The target is an ArsR/SmtB family transcription factor from Brucella pituitosa.

Target sequence: MARSDLPSGKSLETKSFLTKQQAHSIAEFLRILSNANRLKMICALMHREMCKEELAKTVGLSQSAVFQHLIVLIAGRLLHRRKISATTYYQLCPQAVADIQTVQKLLEQARAINLFSPR

Starting binder sequence: SEEERRRILAYKLGRATGIIEKELGLSDEEMDEVEDRLHDKMQESAEAVWEEVIKIVKEKDGNNPKAIELLKKVFKELQ

The two are predicted to dock like this:
């Protein structure tokens, strides 16, 4: 039986266990999100596809710094590249949009009940 | 895992492109080409990325006797 994380009579197992593959994938997703500038870029990309220059202006980074974050996001399968003429545009994958919206909703709920407030 | 190695390579490639931009003094437009080429090679392998870096340095500064020092800096970053 898995260890209960609840101290009282509400000893609920949220789920039996994650597979090793599932735990790795979730951890990698969270690692990708754990950067403020990548979060800003993701927020901008939630509205529309953007090229590197547009992202740089929007989030206040150099184009080089934006590229460094873009290739991390692509390697994590959060973005697709699409080249139109000489310009490359970046768009969030549909699954990434859904996952990010879930994270946003969790954070809103946590703030509403003051769960993650350090004060 | 191979996926984890690819993500680590992506991080290292980002830093390596910064070194290339700085040492060669490339414009944003020149860097767009470099970035596209290196990203495409990243999908293949780390060895393919390194081979492409060599090609880029040769194309942009191939007669410069300091090209070897640049390649050493980039190679160290990609390790």
């Amino acid at each position: 039986m898995a260890r209960s994380d609840l101290p009282s009579g509400k000893s609920l197992e949220t789920k039996s266990f994650l597979t090793k593959q599932q735990a790795h994938s979730i951890a990698e997703f969270l690692r990708i999100l754990s950067n403020a500038n990548r979060l800003k870029m993701i927020c901008a990309l939630m509205h529309r596809e953007m090229c590197k220059e547009e992202l740089a202006k929007t989030v206040g980074l150099s184009q080089s710094a934006v590229f460094q974050h873009l290739i991390v996001l692509i390697a994590g399968r959060l973005l697709h590249r699409r080249k139109i003429s000489a310009t490359t545009y970046y768009q969030l994958c549909p699954q990434a949009v859904a996952d990010i919206q879930t994270v946003q909703k969790l954070l809103e709920q946590a703030r509403a009940i003051n769960l993650f407030s350090p004060r | 895992s191979e996926e984890e190695r690819r993500r680590i390579l992506a991080y290292k490639l980002g830093r390596a492109t910064g070194i290339i931009e700085k040492e060669l003094g490339l414009s944003d437009e020149e860097m767009d080409e470099v970035e596209d080429r290196l990203h495409d090679k990243m999908q293949e392998s780390a060895e393919a990325v390194w081979e492409e870096v060599i090609k880029i340095v040769k194309e942009k500064d191939g007669n410069n006797p300091k090209a070897i020092e640049l390649l050493k800096k980039v190679f160290k970053e990609l390790q």

All structures and effects on binding described here are computational predictions, and none was measured.

## Design 1: Leu13Gln

The predicted outcome for Leu13Gln, compared with the starting binder, was a loss. Leu13, on the binder's first helix, had rested against the target's Ile71, and the variant could not be placed on the target with confidence. A polar amide is probably a poor partner for that hydrophobic side chain.

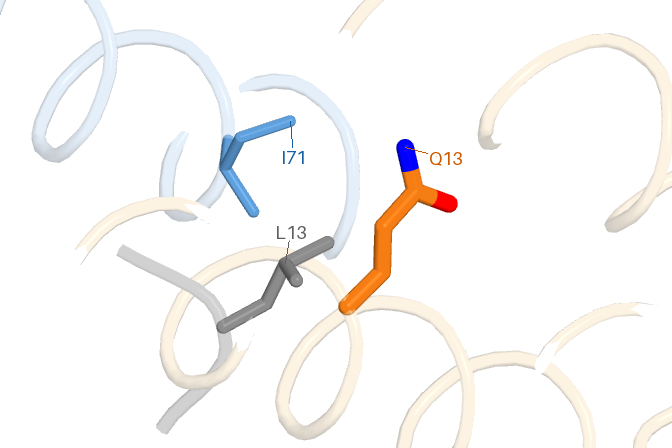
Leu13Gln beside the target's Ile71, with the old side chain in gray, the new one in orange and target residues in blue. Only one of the repeated predictions is pictured each time, with dashes for its possible hydrogen bonds; a bond that most other predictions lack is treated as absent in the text.

## Design 2: Gly14Thr

Gly14Thr lowered the modelled affinity. One position along the same helix, Gly14 had made a backbone hydrogen bond to the target's Gln68. No reliable pose emerged with threonine, whose branched side chain may have crowded a spot where glycine allowed a close approach.

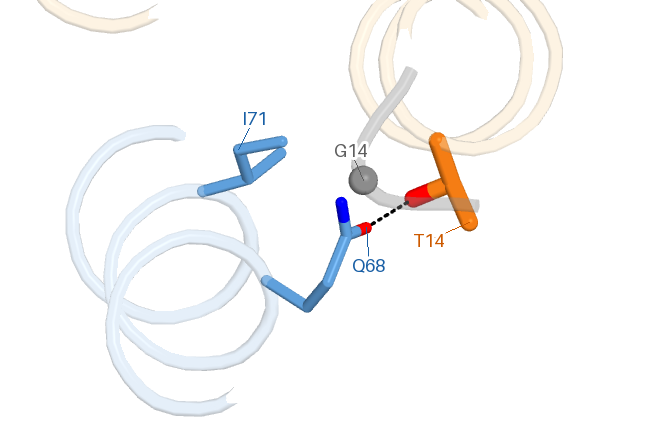
Gly14Thr with the target's Gln68 and Ile71.

## Design 3: Glu35Asp

With Glu35Asp, predicted affinity fell far below that of the running best, still the starting binder. From the second helix, Glu35 had formed a salt bridge with the target's Lys52 and leaned on its Phe67. Aspartate keeps the charge but is one methylene shorter. The variant's placement was uncertain, but the loss suggested that reach mattered here.

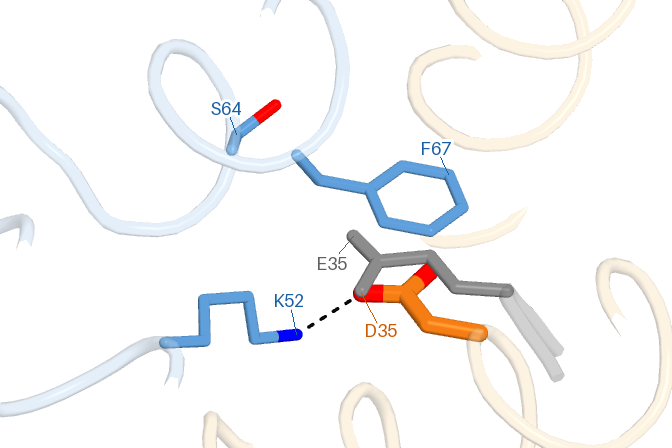
Glu35Asp with the target's Lys52, Ser64 and Phe67.

## Design 4: Gly14Tyr

Against the running best, Gly14Tyr came out as a computed loss. The complex was too uncertain to show whether the backbone bond to the target's Gln68 survived. With both threonine and tyrosine disfavored, the simplest reading was that position 14 had little room for a side chain.

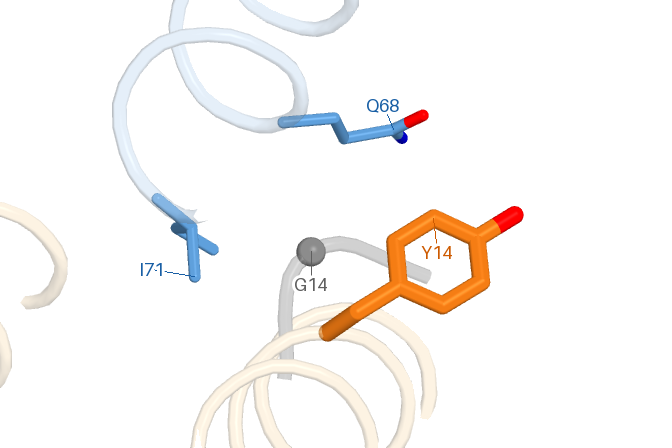
Gly14Tyr with the target's Gln68 and Ile71.

## Design 5: Glu35Lys

Glu35Lys sharply lowered the predicted affinity and left no trustworthy pose. It put a positive charge where glutamate had paired with the target's Lys52, presumably turning attraction into repulsion. Taken with the aspartate result, this suggested that position 35 needed both the negative charge and the length.

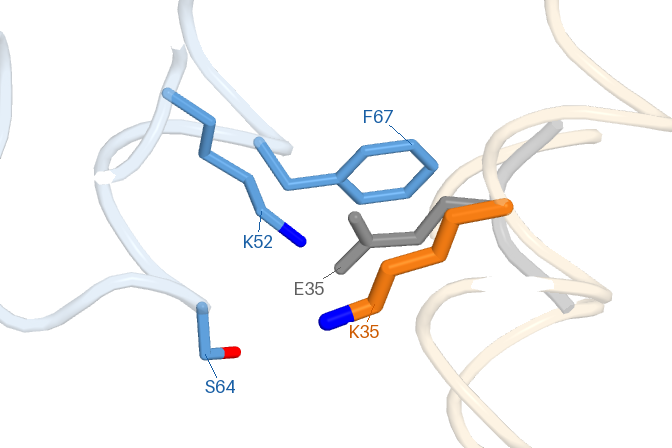
Glu35Lys with the target's Lys52, Ser64 and Phe67.

## Design 6: Asp36Pro

With Asp36Pro, expected affinity decreased relative to the running best. Asp36, on the second helix, had formed salt bridges to Arg81 and Lys83 on a strand of the target. Proline removes that charge and also tends to break helices. Either could have been responsible, and there was no dependable model to tell them apart.

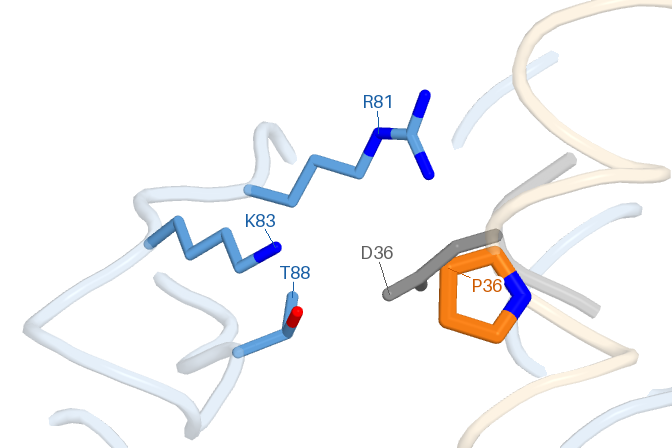
Asp36Pro with the target's Arg81, Lys83 and Thr88.

## Design 7: Ala10Gln

The predicted result of Ala10Gln was a large loss against the running best. The methyl group of Ala10, on the first helix, had sat against the target's Ile71. The variant found no convincing docked position, perhaps because a longer, polar side chain did not fit this close hydrophobic contact.

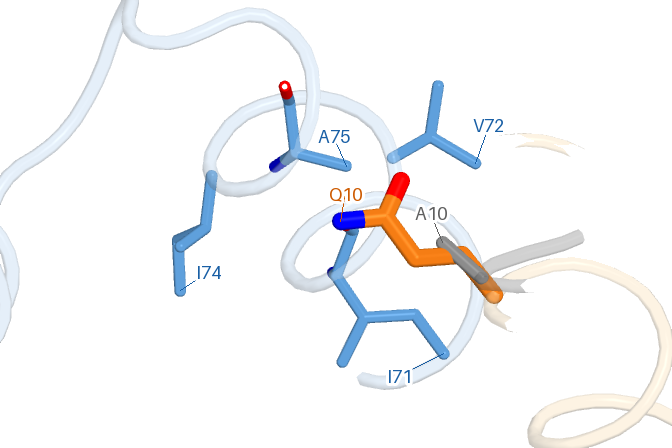
Ala10Gln laid onto the earlier design's pose, with the target's Ile71, Val72, Ile74 and Ala75.

## Design 8: His39Tyr

His39Tyr greatly raised the modelled affinity. On the second helix, His39 had lain against the target's Ile74 and Arg81 and hydrogen-bonded to that arginine. Tyrosine gave up the hydrogen bond but kept both packing contacts and also reached the target's Ile71.

Elsewhere, the binder's Leu13 gained contact with the target's Phe67 and its Met42 with Ile71, while its Asp40 lost a salt bridge to Arg81. Fuller coverage of the hydrophobic patch apparently outweighed the polar losses. This design became the running best.

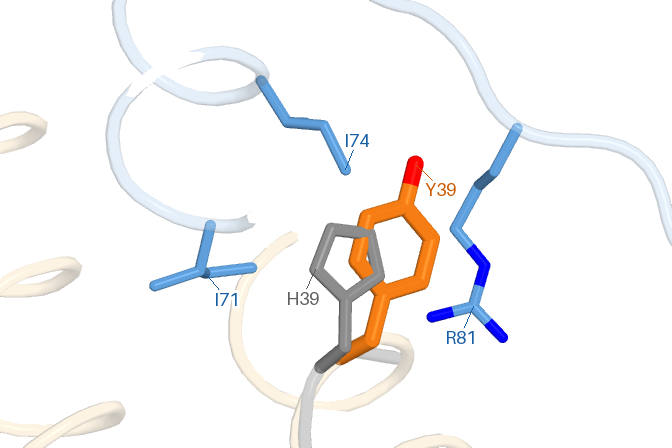
His39Tyr with the target's Ile71, Ile74 and Arg81.

## Design 9: Asp32Glu

With Asp32Glu, predicted affinity dropped below that of the new running best. Both the old and the new side chain formed a salt bridge from the second helix to the target's Lys52, so the contacts did not explain the drop. The longer, more flexible glutamate may have paid more to hold the same pairing.

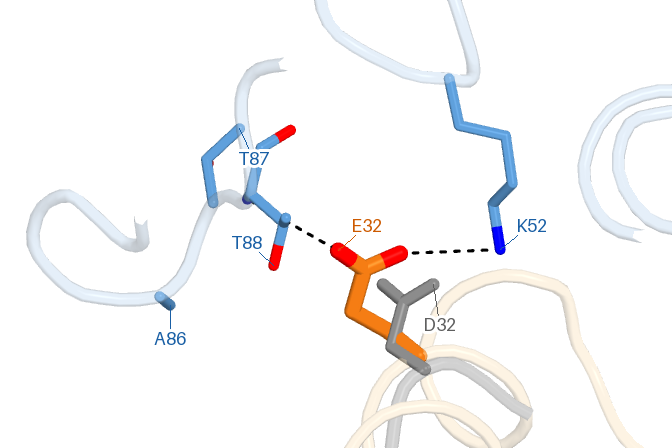
Asp32Glu with the target's Lys52, Ala86, Thr87 and Thr88.

## Design 10: Tyr39Trp

Compared with the running best, Tyr39Trp was a large computed loss. Tryptophan still touched the target's Ile74 and Arg81 but missed Ile71, and the binder's Leu13 came away from the target's Phe67. Histidine had lacked those same contacts, which suggested that tyrosine's advantage lay in its shape and that more bulk was no help.

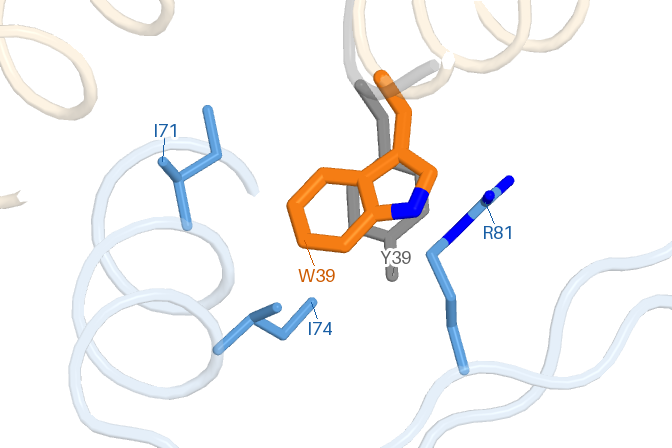
Tyr39Trp with the target's Ile71, Ile74 and Arg81.

## Design 11: Glu35Met

Glu35Met cut the predicted affinity steeply. Methionine gave up the salt bridge to the target's Lys52, kept Phe67 and spread onto Leu70, Ile71 and Ile74, and the binder shifted.

On the first helix, Arg7 traded its salt bridge with the target's Glu28 for contact with Ile32, and Ala10 moved from the target's Ile71 to Ala75. The binder's Leu13 lost Phe67, while its Tyr11 gained a hydrogen bond to the backbone of the target's Arg31. The new contacts apparently could not repay the loss of a charge pair that helped position the binder.

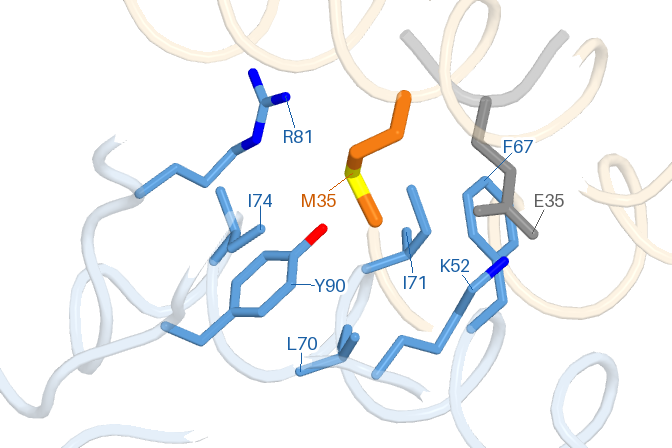
Glu35Met with target residues including Lys52, Phe67, Leu70, Ile71 and Ile74.

## Design 12: Glu35Ile

With Glu35Ile, modelled affinity ended far below the running best. Isoleucine contacted the target's Phe67 and Ile71 but had nothing to offer Lys52. The binder shifted again, its Ala10 leaving Ile71 and its Leu13 and Thr17 leaving Phe67. Like the other replacements here, isoleucine lacked glutamate's combination of length and negative charge, which probably held this arrangement in place.

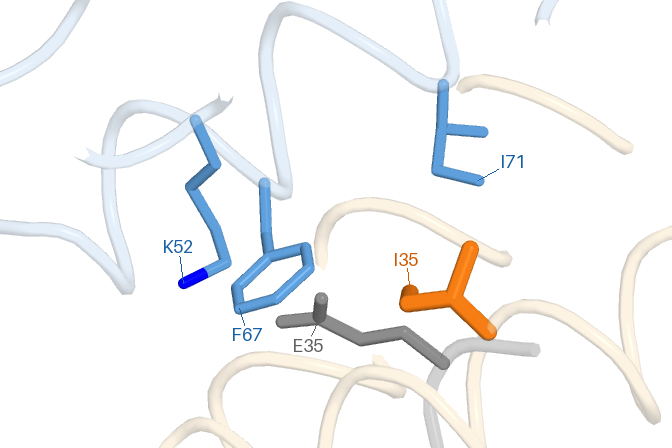
Glu35Ile with the target's Lys52, Phe67 and Ile71.

## Design 13: Val53Ala

The predicted outcome for Val53Ala was a gain over the running best. Position 53 lies on the third helix, and neither side chain had any lasting contact with the target. The new contacts came from the first helix: Glu3 touched and hydrogen-bonded to the target's Ser25, and Arg6 bonded to the backbone of the target's Ala75. The smaller side chain may have let the helices settle differently, though that link was only an inference. The substitution was carried forward alongside His39Tyr.

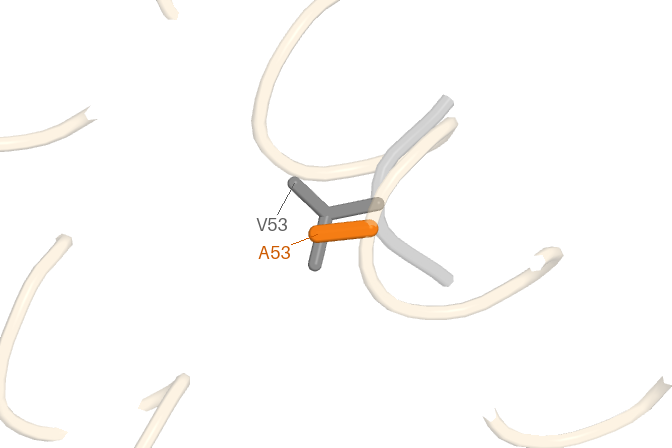
Val53Ala, with no target residue close enough to be drawn.

## Design 14: Trp50Tyr

Trp50Tyr left the expected affinity about the same. Neither aromatic residue, again on the third helix, engaged the target consistently, so the interface had little to gain or lose directly. The running best kept its tryptophan.

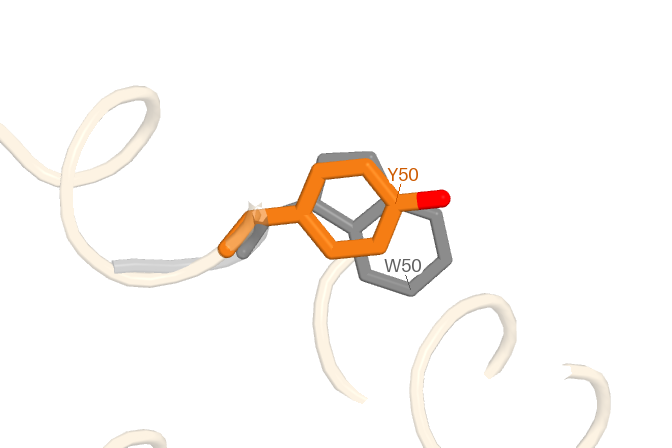
Trp50Tyr, with no target residue near enough to show.

## Design 15: Tyr11Glu

With Tyr11Glu, predicted affinity increased relative to the running best. Tyr11, on the first helix, had made no consistent target contact, and glutamate only grazed the target's Val72. The binder's Glu4 came to rest against the target's Glu28, while its Gly14 lost the backbone bond to Gln68.

These changes did not readily explain the gain. They did suggest that glycine mattered at position 14 more for its size than for that bond. This design became the running best.

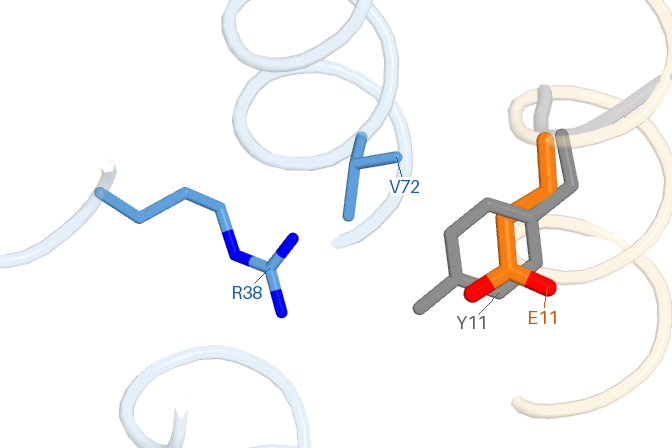
Tyr11Glu with the target's Arg38 and Val72.

## Design 16: Ala10Tyr

Against the running best, Ala10Tyr was a predicted loss. Alanine had touched the target's Ile71 and Val72, whereas tyrosine kept Ile71 and exchanged Val72 for Ile74 and Ala75.

The binder's Glu3 left the target's Ser25 for a salt bridge with Arg77, and its Glu4 moved away from the like-charged Glu28. The binder's Arg6 gained a hydrogen bond to the target's Ile74 backbone, and its Gly14 regained the bond to Gln68. These additions did not rescue the design. As with glutamine, a larger side chain probably kept the first helix from seating as well as it did with alanine.

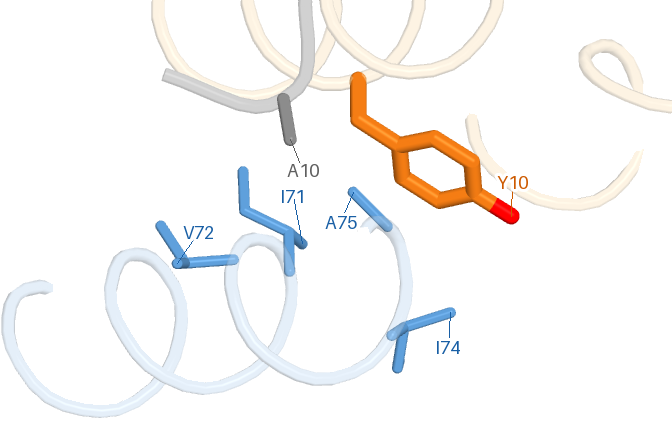
Ala10Tyr with the target's Ile71, Val72, Ile74 and Ala75.

## The overall best design

The best was design 15, carrying His39Tyr, Val53Ala and Tyr11Glu. Its interface was modelled with confidence, and it was predicted to bind far better than the starting binder.

Final binder sequence: SEEERRRILAEKLGRATGIIEKELGLSDEEMDEVEDRLYDKMQESAEAVWEEAIKIVKEKDGNNPKAIELLKKVFKELQ

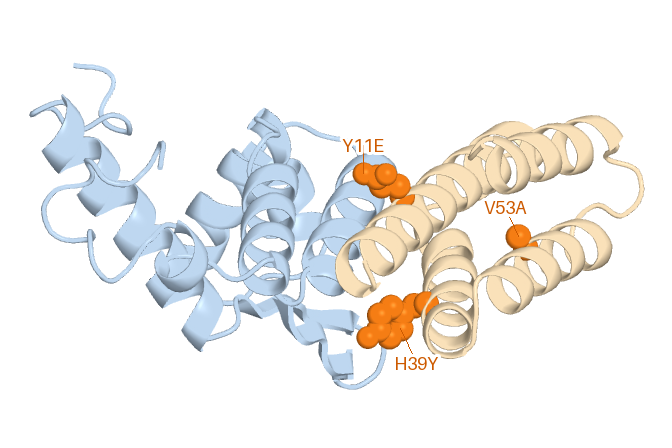
The final complex, with the target in pale blue, the binder in pale orange and the side chains that differ from the start as orange spheres.

## What this target wants from a binder

The predictions favored close coverage of the target's Phe67, Ile71, Val72 and Ile74 by the binder's first two helices. That meant tyrosine at position 39, a hydrophobic leucine at 13, and very small residues at 10 and 14. The binder's Thr17 and Met42 added packing but were not varied.

Beside that patch, they favored acidic binder residues facing the target's basic ones: glutamate at 35 and aspartate at 32 for Lys52, and aspartate at 36 for Arg81 and Lys83, although 36 was tested only with proline. Untested polar contacts completed the interface, including the binder's Glu3, Arg7, Glu21 and Asp28 with the target's Ser25, Glu28, Ser64 and Gln63, respectively. Alanine at 53 and glutamate at 11 were also preferred, for less clear reasons.

The predictions argued most strongly against replacing Glu35, even with hydrophobic residues that made new contacts, and against glutamine at 10 or tryptophan at 39. They also disfavored added bulk at 10 or 14, a polar residue at 13, a longer acid at 32 and proline at 36.